Fitting a nanobody to the helices of a DUF2524 protein

A helical surface that mixes charged, amide and aliphatic side chains poses a problem of solvation: a binder has to cover the greasy patches while replacing the hydrogen bonds that neighbouring polar groups made with water. Here that surface belonged to a DUF2524 domain-containing protein from Anaerobacillus, and the binder was a nanobody. All structures and outcomes were computational predictions, not measurements.

Target: MATHEQVKEQLQQVGEILQLAEEQLNSAKQVQGGDDIKYDEAQLQLEQINNHIERLLMSATPEQRDQLFRARQQVNQMQNKMILGI

Starting nanobody: ELQLVESGGGLVQAGGSLTVSCAASGDVSIYFALGWSRQAPGKERELVAEITLRGRTKYADTVKGRFTISRDNAKNTLYLQMNSLKPEDTAMYYCAAALRSGRLSDYSHWGQGTQVTVSG

Computed backbone of the complex, before any changes:
Amino acid sequence: MATHEQVKEQLQQVGEILQLAEEQLNSAKQVQGGDDIKYDEAQLQLEQINNHIERLLMSATPEQRDQLFRARQQVNQMQNKMILGI
Amino acid sequence: ELQLVESGGGLVQAGGSLTVSCAASGDVSIYFALGWSRQAPGKERELVAEITLRGRTKYADTVKGRFTISRDNAKNTLYLQMNSLKPEDTAMYYCAAALRSGRLSDYSHWGQGTQVTVSG
Repeated sequence: MATHEQVKEQLQQVGEILQLAEEQLNSAKQVQGGDDIKYDEAQLQLEQINNHIERLLMSATPEQRDQLFRARQQVNQMQNKMILGI
Repeated sequence: ELQLVESGGGLVQAGGSLTVSCAASGDVSIYFALGWSRQAPGKERELVAEITLRGRTKYADTVKGRFTISRDNAKNTLYLQMNSLKPEDTAMYYCAAALRSGRLSDYSHWGQGTQVTVSG
């Protein structure tokens, strides 16, 4: 069962990982290119946090579910941006 | 919030070996890096070993070839195997976690430390 504290912590971590991923996406757009290792690790972090969100959604209340859906959408959008490089 | 607890420190003879471990209270699989740092009395804390999500490792030159970092995500545990120990390895050893690059300033979660003392 998802607790208020678990959801709060998860949403905070999503925000931090999205910021890190955006930094790597922007770095990769530079003429000299970004750090391929850090880019790959950011993609893995997005995958892991997405899996966490999916697990919490299974036991979420309607209100918690709405918050988690929005977070998952942001994670998936960033995943797509990083795959396409845009 | 992630909490980290070190164990396995102690007194060991020069040339000996010791493994310290770090138990985590949460899922460490989202953290970009896990690491071990150490601090001797009157010295600045230094990062001695780091391991990433993909298992890539990095070591301080002073421990390279003697220390091995590993992680067990199933047990939420980080290890540091220390071989060929020297008196200058005497320090409080701390485990830590970072969501981003493995600079010491990027580590946001720290344990209380475990003392390793190497005698001649």

Residues were numbered sequentially along each chain, not by an antibody scheme. Every mutation was made in the nanobody, whose binding loops are called CDR1, CDR2 and CDR3. Each variant was built from the best design so far, the incumbent, and compared with it.

The first variant had lysine in place of Leu99, a CDR3 residue that lay against target Glu16 and hydrogen-bonded through its backbone to target Gln45. It was predicted to associate less readily than the starting design. No reliable binding geometry emerged, but a nearby glutamate was apparently not enough to make a positive charge preferable to leucine.

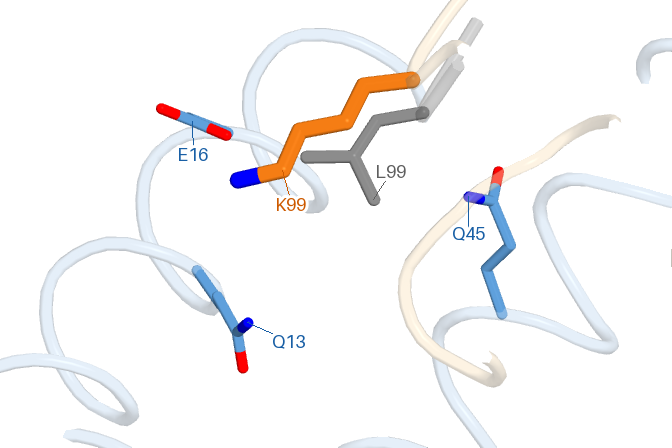
Lysine (orange) in place of Leu99 (gray), laid onto the earlier pose, with target Gln13, Glu16 and Gln45 (blue). Only one of the repeated predictions is pictured each time, with dashes for its possible hydrogen bonds; the text follows the consensus of the predictions, so the two can differ.

Phenylalanine in place of Ser29, serine in place of Thr52 and tyrosine in place of Arg56 were tried together. Ser29 had hydrogen-bonded to target Gln48 and Thr52 to target Glu41, while Arg56 had formed a salt bridge with that glutamate and touched target Ile37. Predicted binding was far better, and this variant became the incumbent. Yet Phe29 and Tyr56 found no stable partner, and Ser52 only grazed Glu41. The binder shifted, bringing the backbone of its Asp27 to target Glu9 and Gln10. These contacts did not explain the gain, and no one mutation could be credited.

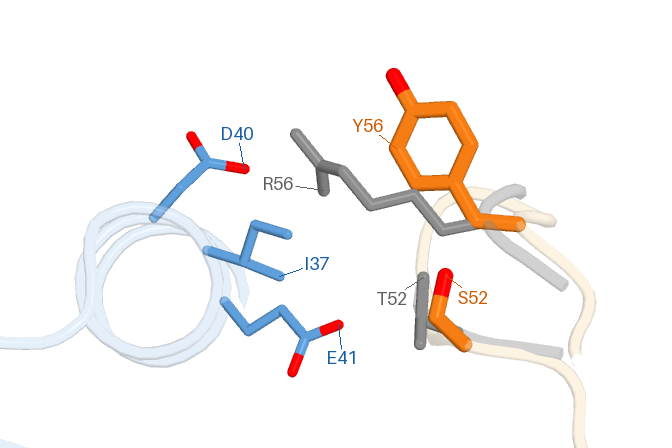
Tyrosine in place of Arg56 and serine in place of Thr52, with target Ile37, Asp40 and Glu41.

The next variant had methionine in place of Leu53, tyrosine in place of Leu99 and tryptophan in place of Arg100. Leu53 had covered target Leu44 and Gln45, Leu99 target Glu16 and Leu20, and Arg100 had touched Leu20 and paired with target Glu23. Its computed binding was judged far worse. The binder moved, with Met53 now at target Ile17 and Leu20 and both new rings around target Gln48. CDR2 and CDR3 had roughly traded patches, perhaps because the larger residues did not fit the original arrangement.

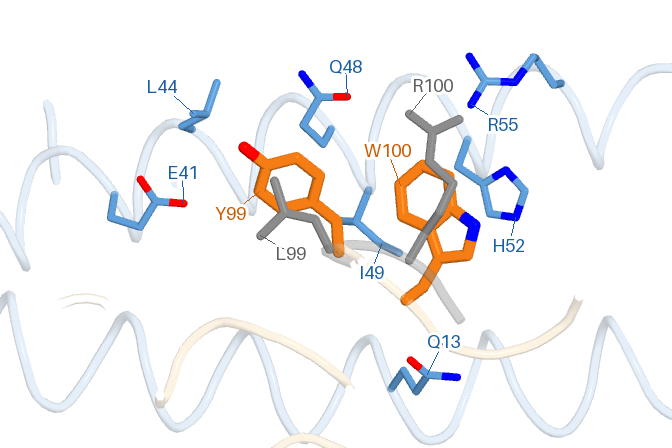
Tyrosine in place of Leu99 and tryptophan in place of Arg100, the old binder laid onto the new pose, with target Leu44, Gln48, Ile49 and His52.

Aspartate in place of Ile30 was combined with proline in place of Arg54 and isoleucine in place of Leu99. Ile30 had rested on target Gln48, Arg54 had paired with target Asp40, and Leu99 had covered target Glu16 and Leu20. Predicted binding went down. Asp30 hydrogen-bonded to target His52 and Ile99 kept the backbone bond to target Gln45, but Pro54 merely lay against Asp40 and its neighbours. The lost salt bridge may have outweighed the new contacts.

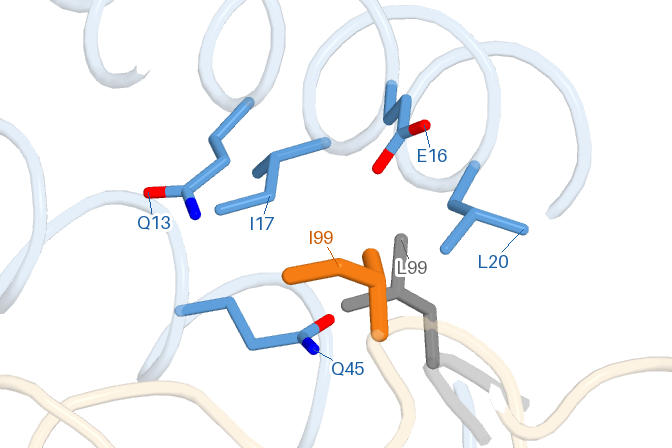
Isoleucine in place of Leu99, with target Glu16, Ile17, Leu20 and Gln45.

Threonine in place of Val28 altered a CDR1 residue that had touched target Glu9 and Gln13. The variant was predicted to associate more readily and became the incumbent. Thr28 lay against target His52, while binder Asp27 left Glu9 for a hydrogen bond to His52 and a salt bridge with target Arg55. Binder Tyr31 also gained a hydrogen bond to Gln13. Exchanging a methyl group for a hydroxyl probably helped by resettling the loop, so that its aspartate faced a positive charge instead of a negative one.

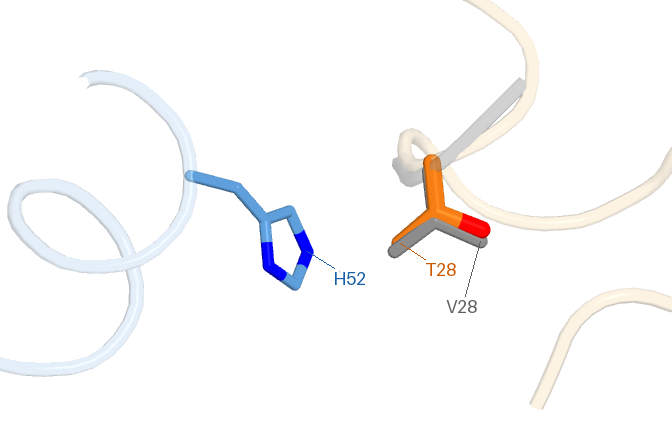
Threonine in place of Val28, the old binder laid onto the new pose, with target His52.

Glycine in place of Leu53, proline in place of Leu99 and leucine in place of Arg100 followed. Leu53 had covered target Leu44 and Gln45, Leu99 target Gln13, Glu16 and Ile17, and Arg100 had paired with target Glu23. Modelled binding was far worse, and the binder could not be placed with confidence. Glycine has no side chain, proline no backbone NH and leucine no charge, and any of these losses could have mattered.

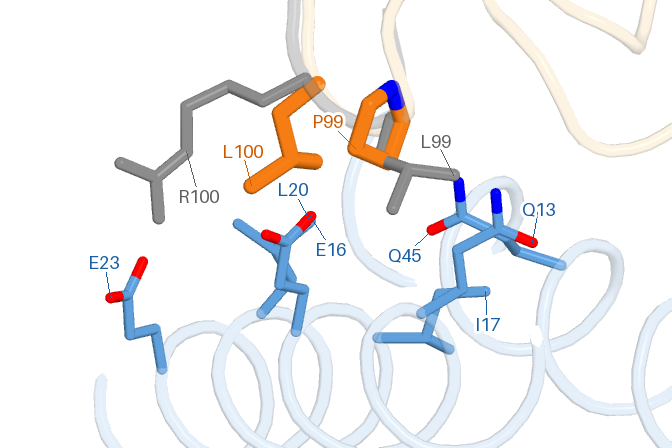
Leucine in place of Arg100 and proline in place of Leu99, laid onto the earlier pose, with target Glu16, Leu20, Glu23 and Gln45.

Another variant had asparagine in place of Asp27, isoleucine in place of Tyr31 and asparagine in place of Arg54. Asp27 and Arg54 had formed salt bridges with target Arg55 and Asp40, respectively. Tyr31 had hydrogen-bonded to target Gln10 and Gln13 while lying against target Ile17, Gln48, Ile49 and His52. Computed binding was judged much poorer. Both salt bridges vanished, and Ile31 kept only Gln48 and a backbone bond to target Gln45, so the damage may have been spread across the interface.

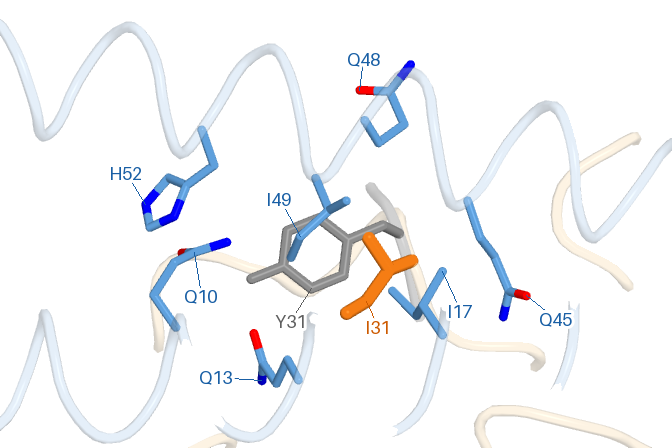
Isoleucine in place of Tyr31, with target Gln10, Gln13, Gln45 and Gln48.

Leucine in place of Tyr31 came with asparagine in place of Ser52 and arginine in place of Tyr56. In the incumbent, Tyr31 reached from target Gln10 to His52, Ser52 hydrogen-bonded to target Glu41, and Tyr56 rested on target Ile37. Predicted binding fell steeply. Asn52 and Arg56 kept those partners, but Leu31 lost Gln10, Gln13, Ile17 and His52, and binder Leu53 and Arg54 lost their backbone bonds to Glu41. Both loops seemed less well seated.

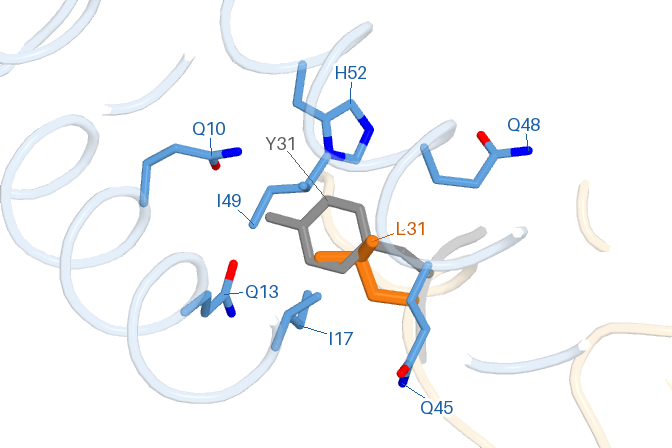
Leucine in place of Tyr31, with target Gln10, Gln13, Gln48 and Ile49.

Glycine in place of Ile30 was then joined to leucine in place of Tyr31 and arginine in place of Tyr56. The isoleucine had touched target Gln48, Tyr31 its broad patch and Tyr56 target Ile37. The variant was predicted to associate less readily. Gly30 scarcely reached Gln48, Arg56 stayed on Ile37, and Leu31 met target Gln48, Ile49 and His52 without replacing tyrosine's side-chain hydrogen bonds. Keeping Ser52 or the His52 contact might explain why the loss was milder than in the preceding variant.

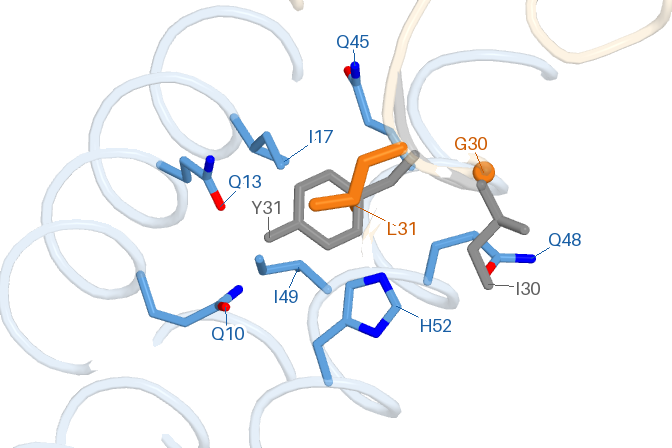
Leucine in place of Tyr31 and glycine in place of Ile30, with target Gln48, Ile49 and His52.

The same positions, with the same original partners, next received valine in place of Ile30, phenylalanine in place of Tyr31 and arginine in place of Tyr56. Next to the incumbent, this variant was expected to bind far worse. Val30 and Arg56 preserved their contacts, and Phe31 lay against target Gln48, Ile49 and His52 but no longer reached target Gln10, Gln13 or Ile17. This suggested a role for the hydroxyl of Tyr31, although the other mutations could have contributed.

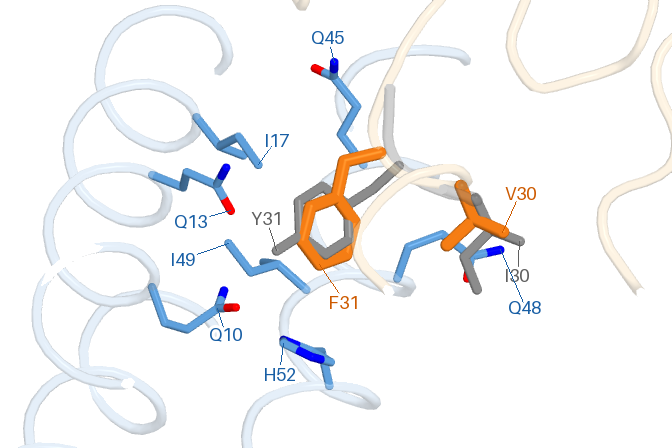
Phenylalanine in place of Tyr31 and valine in place of Ile30, with target Gln10, Gln13, Gln48 and His52.

Glutamate in place of Asp27, arginine in place of Tyr31 and valine in place of Leu53 changed residues that had met the target at Arg55, around Ile17 and Ile49, and at Leu44, respectively. Computed binding was judged far worse, with no dependable model of the complex. A charged group forced among the target's isoleucines was one plausible cause.

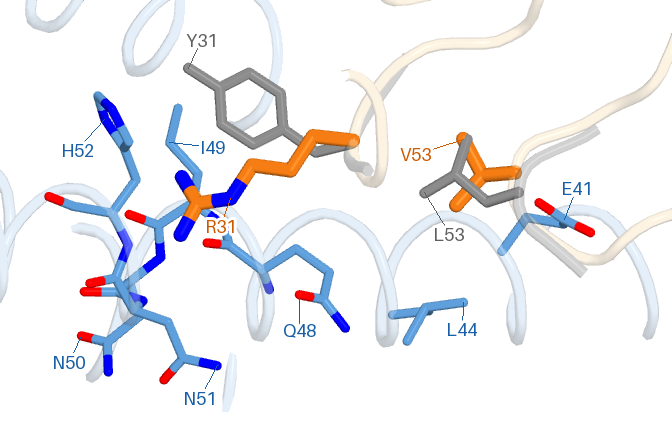
Arginine in place of Tyr31 and valine in place of Leu53, laid onto the earlier pose, with target Leu44, Gln48, Ile49 and His52.

Glycine in place of Asp27 was tested with arginine in place of Tyr56 and threonine in place of His109. Asp27 had held target His52 and Arg55, Tyr56 had touched target Ile37, and His109 in CDR3 had hydrogen-bonded to target Glu9. Predicted binding dropped sharply. None of the new residues made a firm contact, and binder Thr28 left His52, suggesting that several peripheral attachments had loosened together.

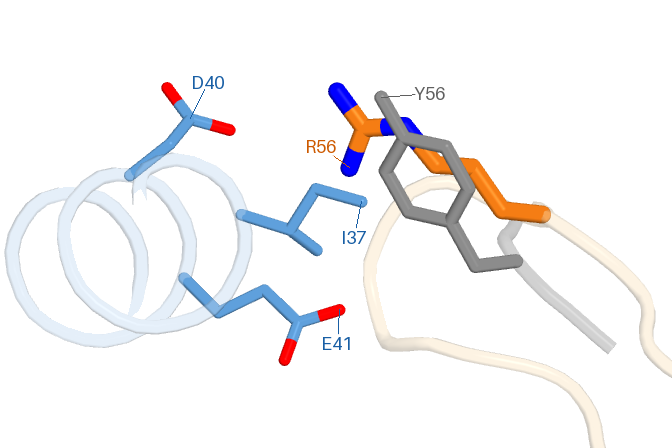
Arginine in place of Tyr56, with target Ile37, Asp40 and Glu41.

Arginine in place of Asp27, histidine in place of Arg54 and leucine in place of Tyr56 changed the respective partners of target Arg55, Asp40 and Ile37. The variant was predicted to associate far less readily, and its position on the target was uncertain. Charge offered a likely reason: Arg27 would have faced another arginine, and a mostly neutral histidine would have paired poorly with aspartate.

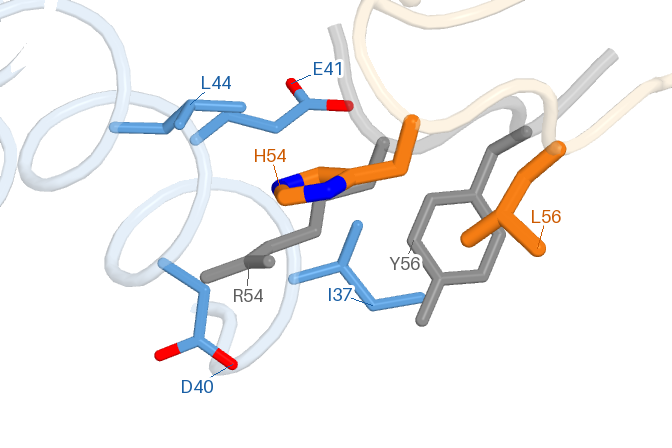
Histidine in place of Arg54 and leucine in place of Tyr56, with target Ile37, Asp40, Glu41 and Leu44.

Tyrosine in place of His109 changed only the hydrogen-bond partner of target Glu9. Modelled binding was far worse than the incumbent's. No trustworthy geometry was obtained, but since tyrosine can also donate a hydrogen bond, its greater length may have been the obstacle.

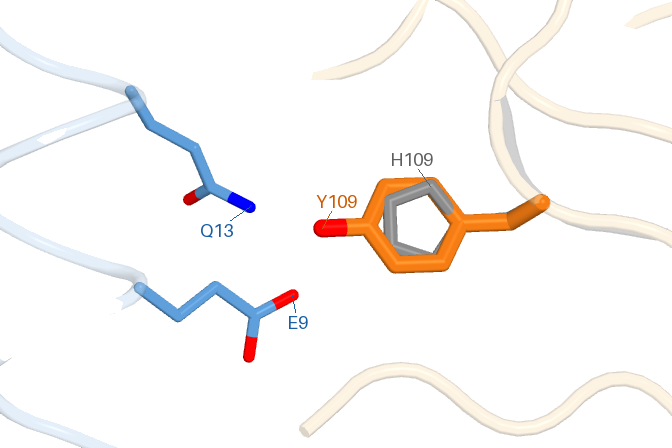
Tyrosine in place of His109, laid onto the earlier pose, with target Glu9 and Gln13.

A CDR1 variant carried phenylalanine in place of Tyr31, proline in place of Phe32 and methionine in place of Leu34. Tyr31 had bonded to target Gln10 and Gln13, Phe32 had only brushed Gln13, and Leu34 had no regular partner. Computed binding was judged much weaker, and the complex was poorly defined. The missing hydroxyl, a backbone constrained by proline or altered internal packing could each have been responsible.

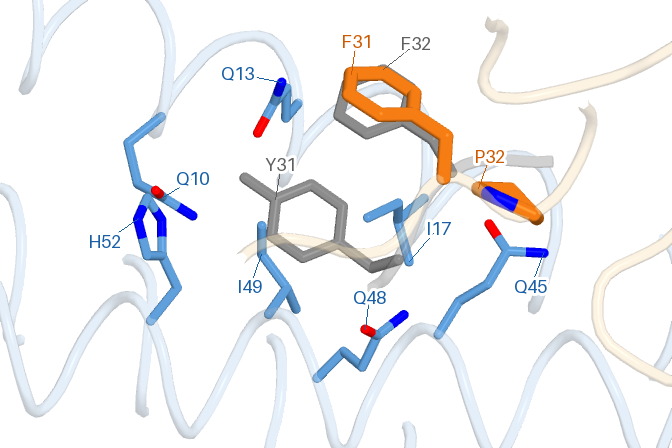
Phenylalanine in place of Tyr31 and proline in place of Phe32, with target Gln10, Gln13, Ile17 and Gln45.

Threonine in place of Tyr31 accompanied glutamine in place of Arg54 and arginine in place of Leu99. Tyr31 and Leu99 had both met target Gln13, Ile17 and Gln45, and Arg54 had paired with target Asp40. Predicted binding went down greatly. No convincing arrangement remained, perhaps because every loop had lost one of its main contact residues.

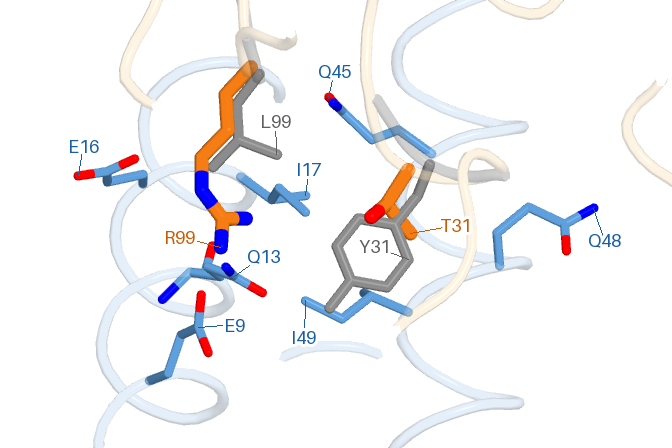
Threonine in place of Tyr31 and arginine in place of Leu99, laid onto the earlier pose, with target Gln13, Glu16, Ile17 and Gln45.

Isoleucine in place of Ser52 changed a residue that had hydrogen-bonded to target Glu41. The variant was predicted to associate far less readily, and its contacts could not be assigned. Serine, threonine and asparagine had each been able to bond to this glutamate, whereas isoleucine would probably have crowded the carboxylate with hydrocarbon and offered it no donor.

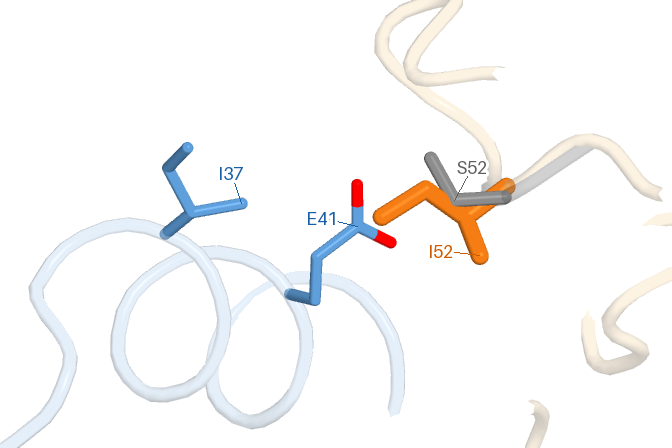
Isoleucine in place of Ser52, laid onto the earlier pose, with target Ile37 and Glu41.

Valine in place of Ile30 was combined with asparagine in place of Lys58 and tyrosine in place of Asp106. Of the old residues, only Ile30 had consistently touched the target, at Gln48. Predicted binding was far better, and the variant became the incumbent. Val30 still rested on Gln48, and neither Asn58 nor Tyr106 made a lasting contact, so the interface did not explain the gain. An effect on loop conformation was possible, but could not be assigned to any one mutation.

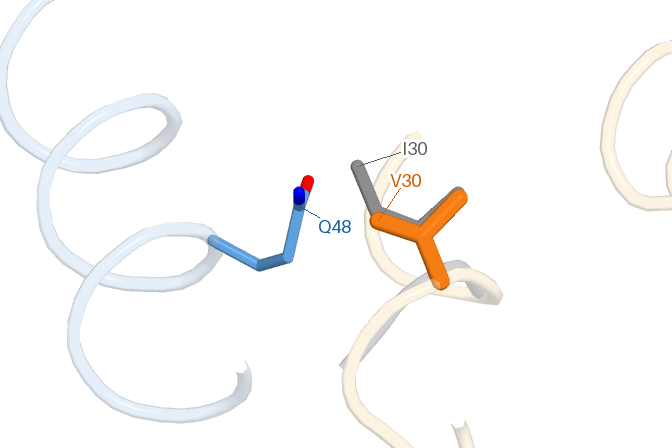
Valine in place of Ile30, with target Gln48.

Leucine in place of Phe32 altered a residue that had only skimmed target Gln13. Computed binding was judged far worse. Leu32 had no stable target partner, and hydrogen bonds were lost from binder Tyr31 to target Gln10, and from the backbones of binder Asp27 and Leu53 to target Arg55 and Glu41. The phenylalanine ring had probably supported the loops from within.

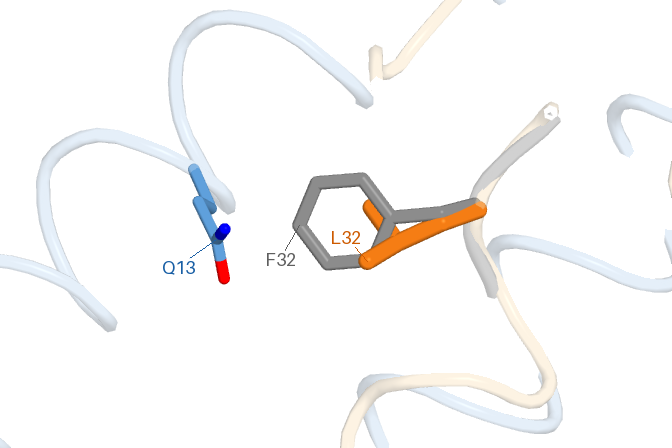
Leucine in place of Phe32, with target Gln13.

The best design therefore carried Thr28, Phe29, Val30, Ser52, Tyr56, Asn58 and Tyr106. It was predicted to bind far better than the starting nanobody, through a confidently modelled interface.

Final nanobody: ELQLVESGGGLVQAGGSLTVSCAASGDTFVYFALGWSRQAPGKERELVAEISLRGYTNYADTVKGRFTISRDNAKNTLYLQMNSLKPEDTAMYYCAAALRSGRLSYYSHWGQGTQVTVSG

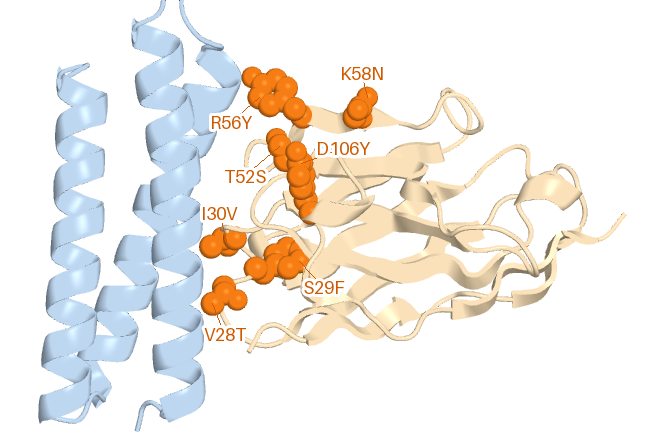
The final complex, with the target pale blue, the binder pale orange and side chains differing from the start as orange spheres.

The predictions favored a binder centred on Tyr31, with its ring against target Ile17, Gln48, Ile49 and His52 and its hydroxyl available to target Gln10 and Gln13. Aliphatic Leu53 and Leu99 covered target Leu44 and Ile17, and the backbones of binder residues 31 and 99 bonded to target Gln45. Complementary charges surrounded this centre: Asp27 for target Arg55, Arg54 for target Asp40 and Arg100 for target Glu23. Val30 and Tyr56 added packing on target Gln48 and Ile37. Most of these preferences were inferred from contacts and combined mutations.

Single mutations gave firmer evidence. The predictions favored threonine over valine at binder position 28, phenylalanine over leucine at 32, a small hydrogen-bond donor at 52 and histidine over tyrosine at 109, and they disfavored lysine at 99. They also went against every variant that replaced Tyr31, Asp27, Arg54 or Arg100, or put proline into a contact loop.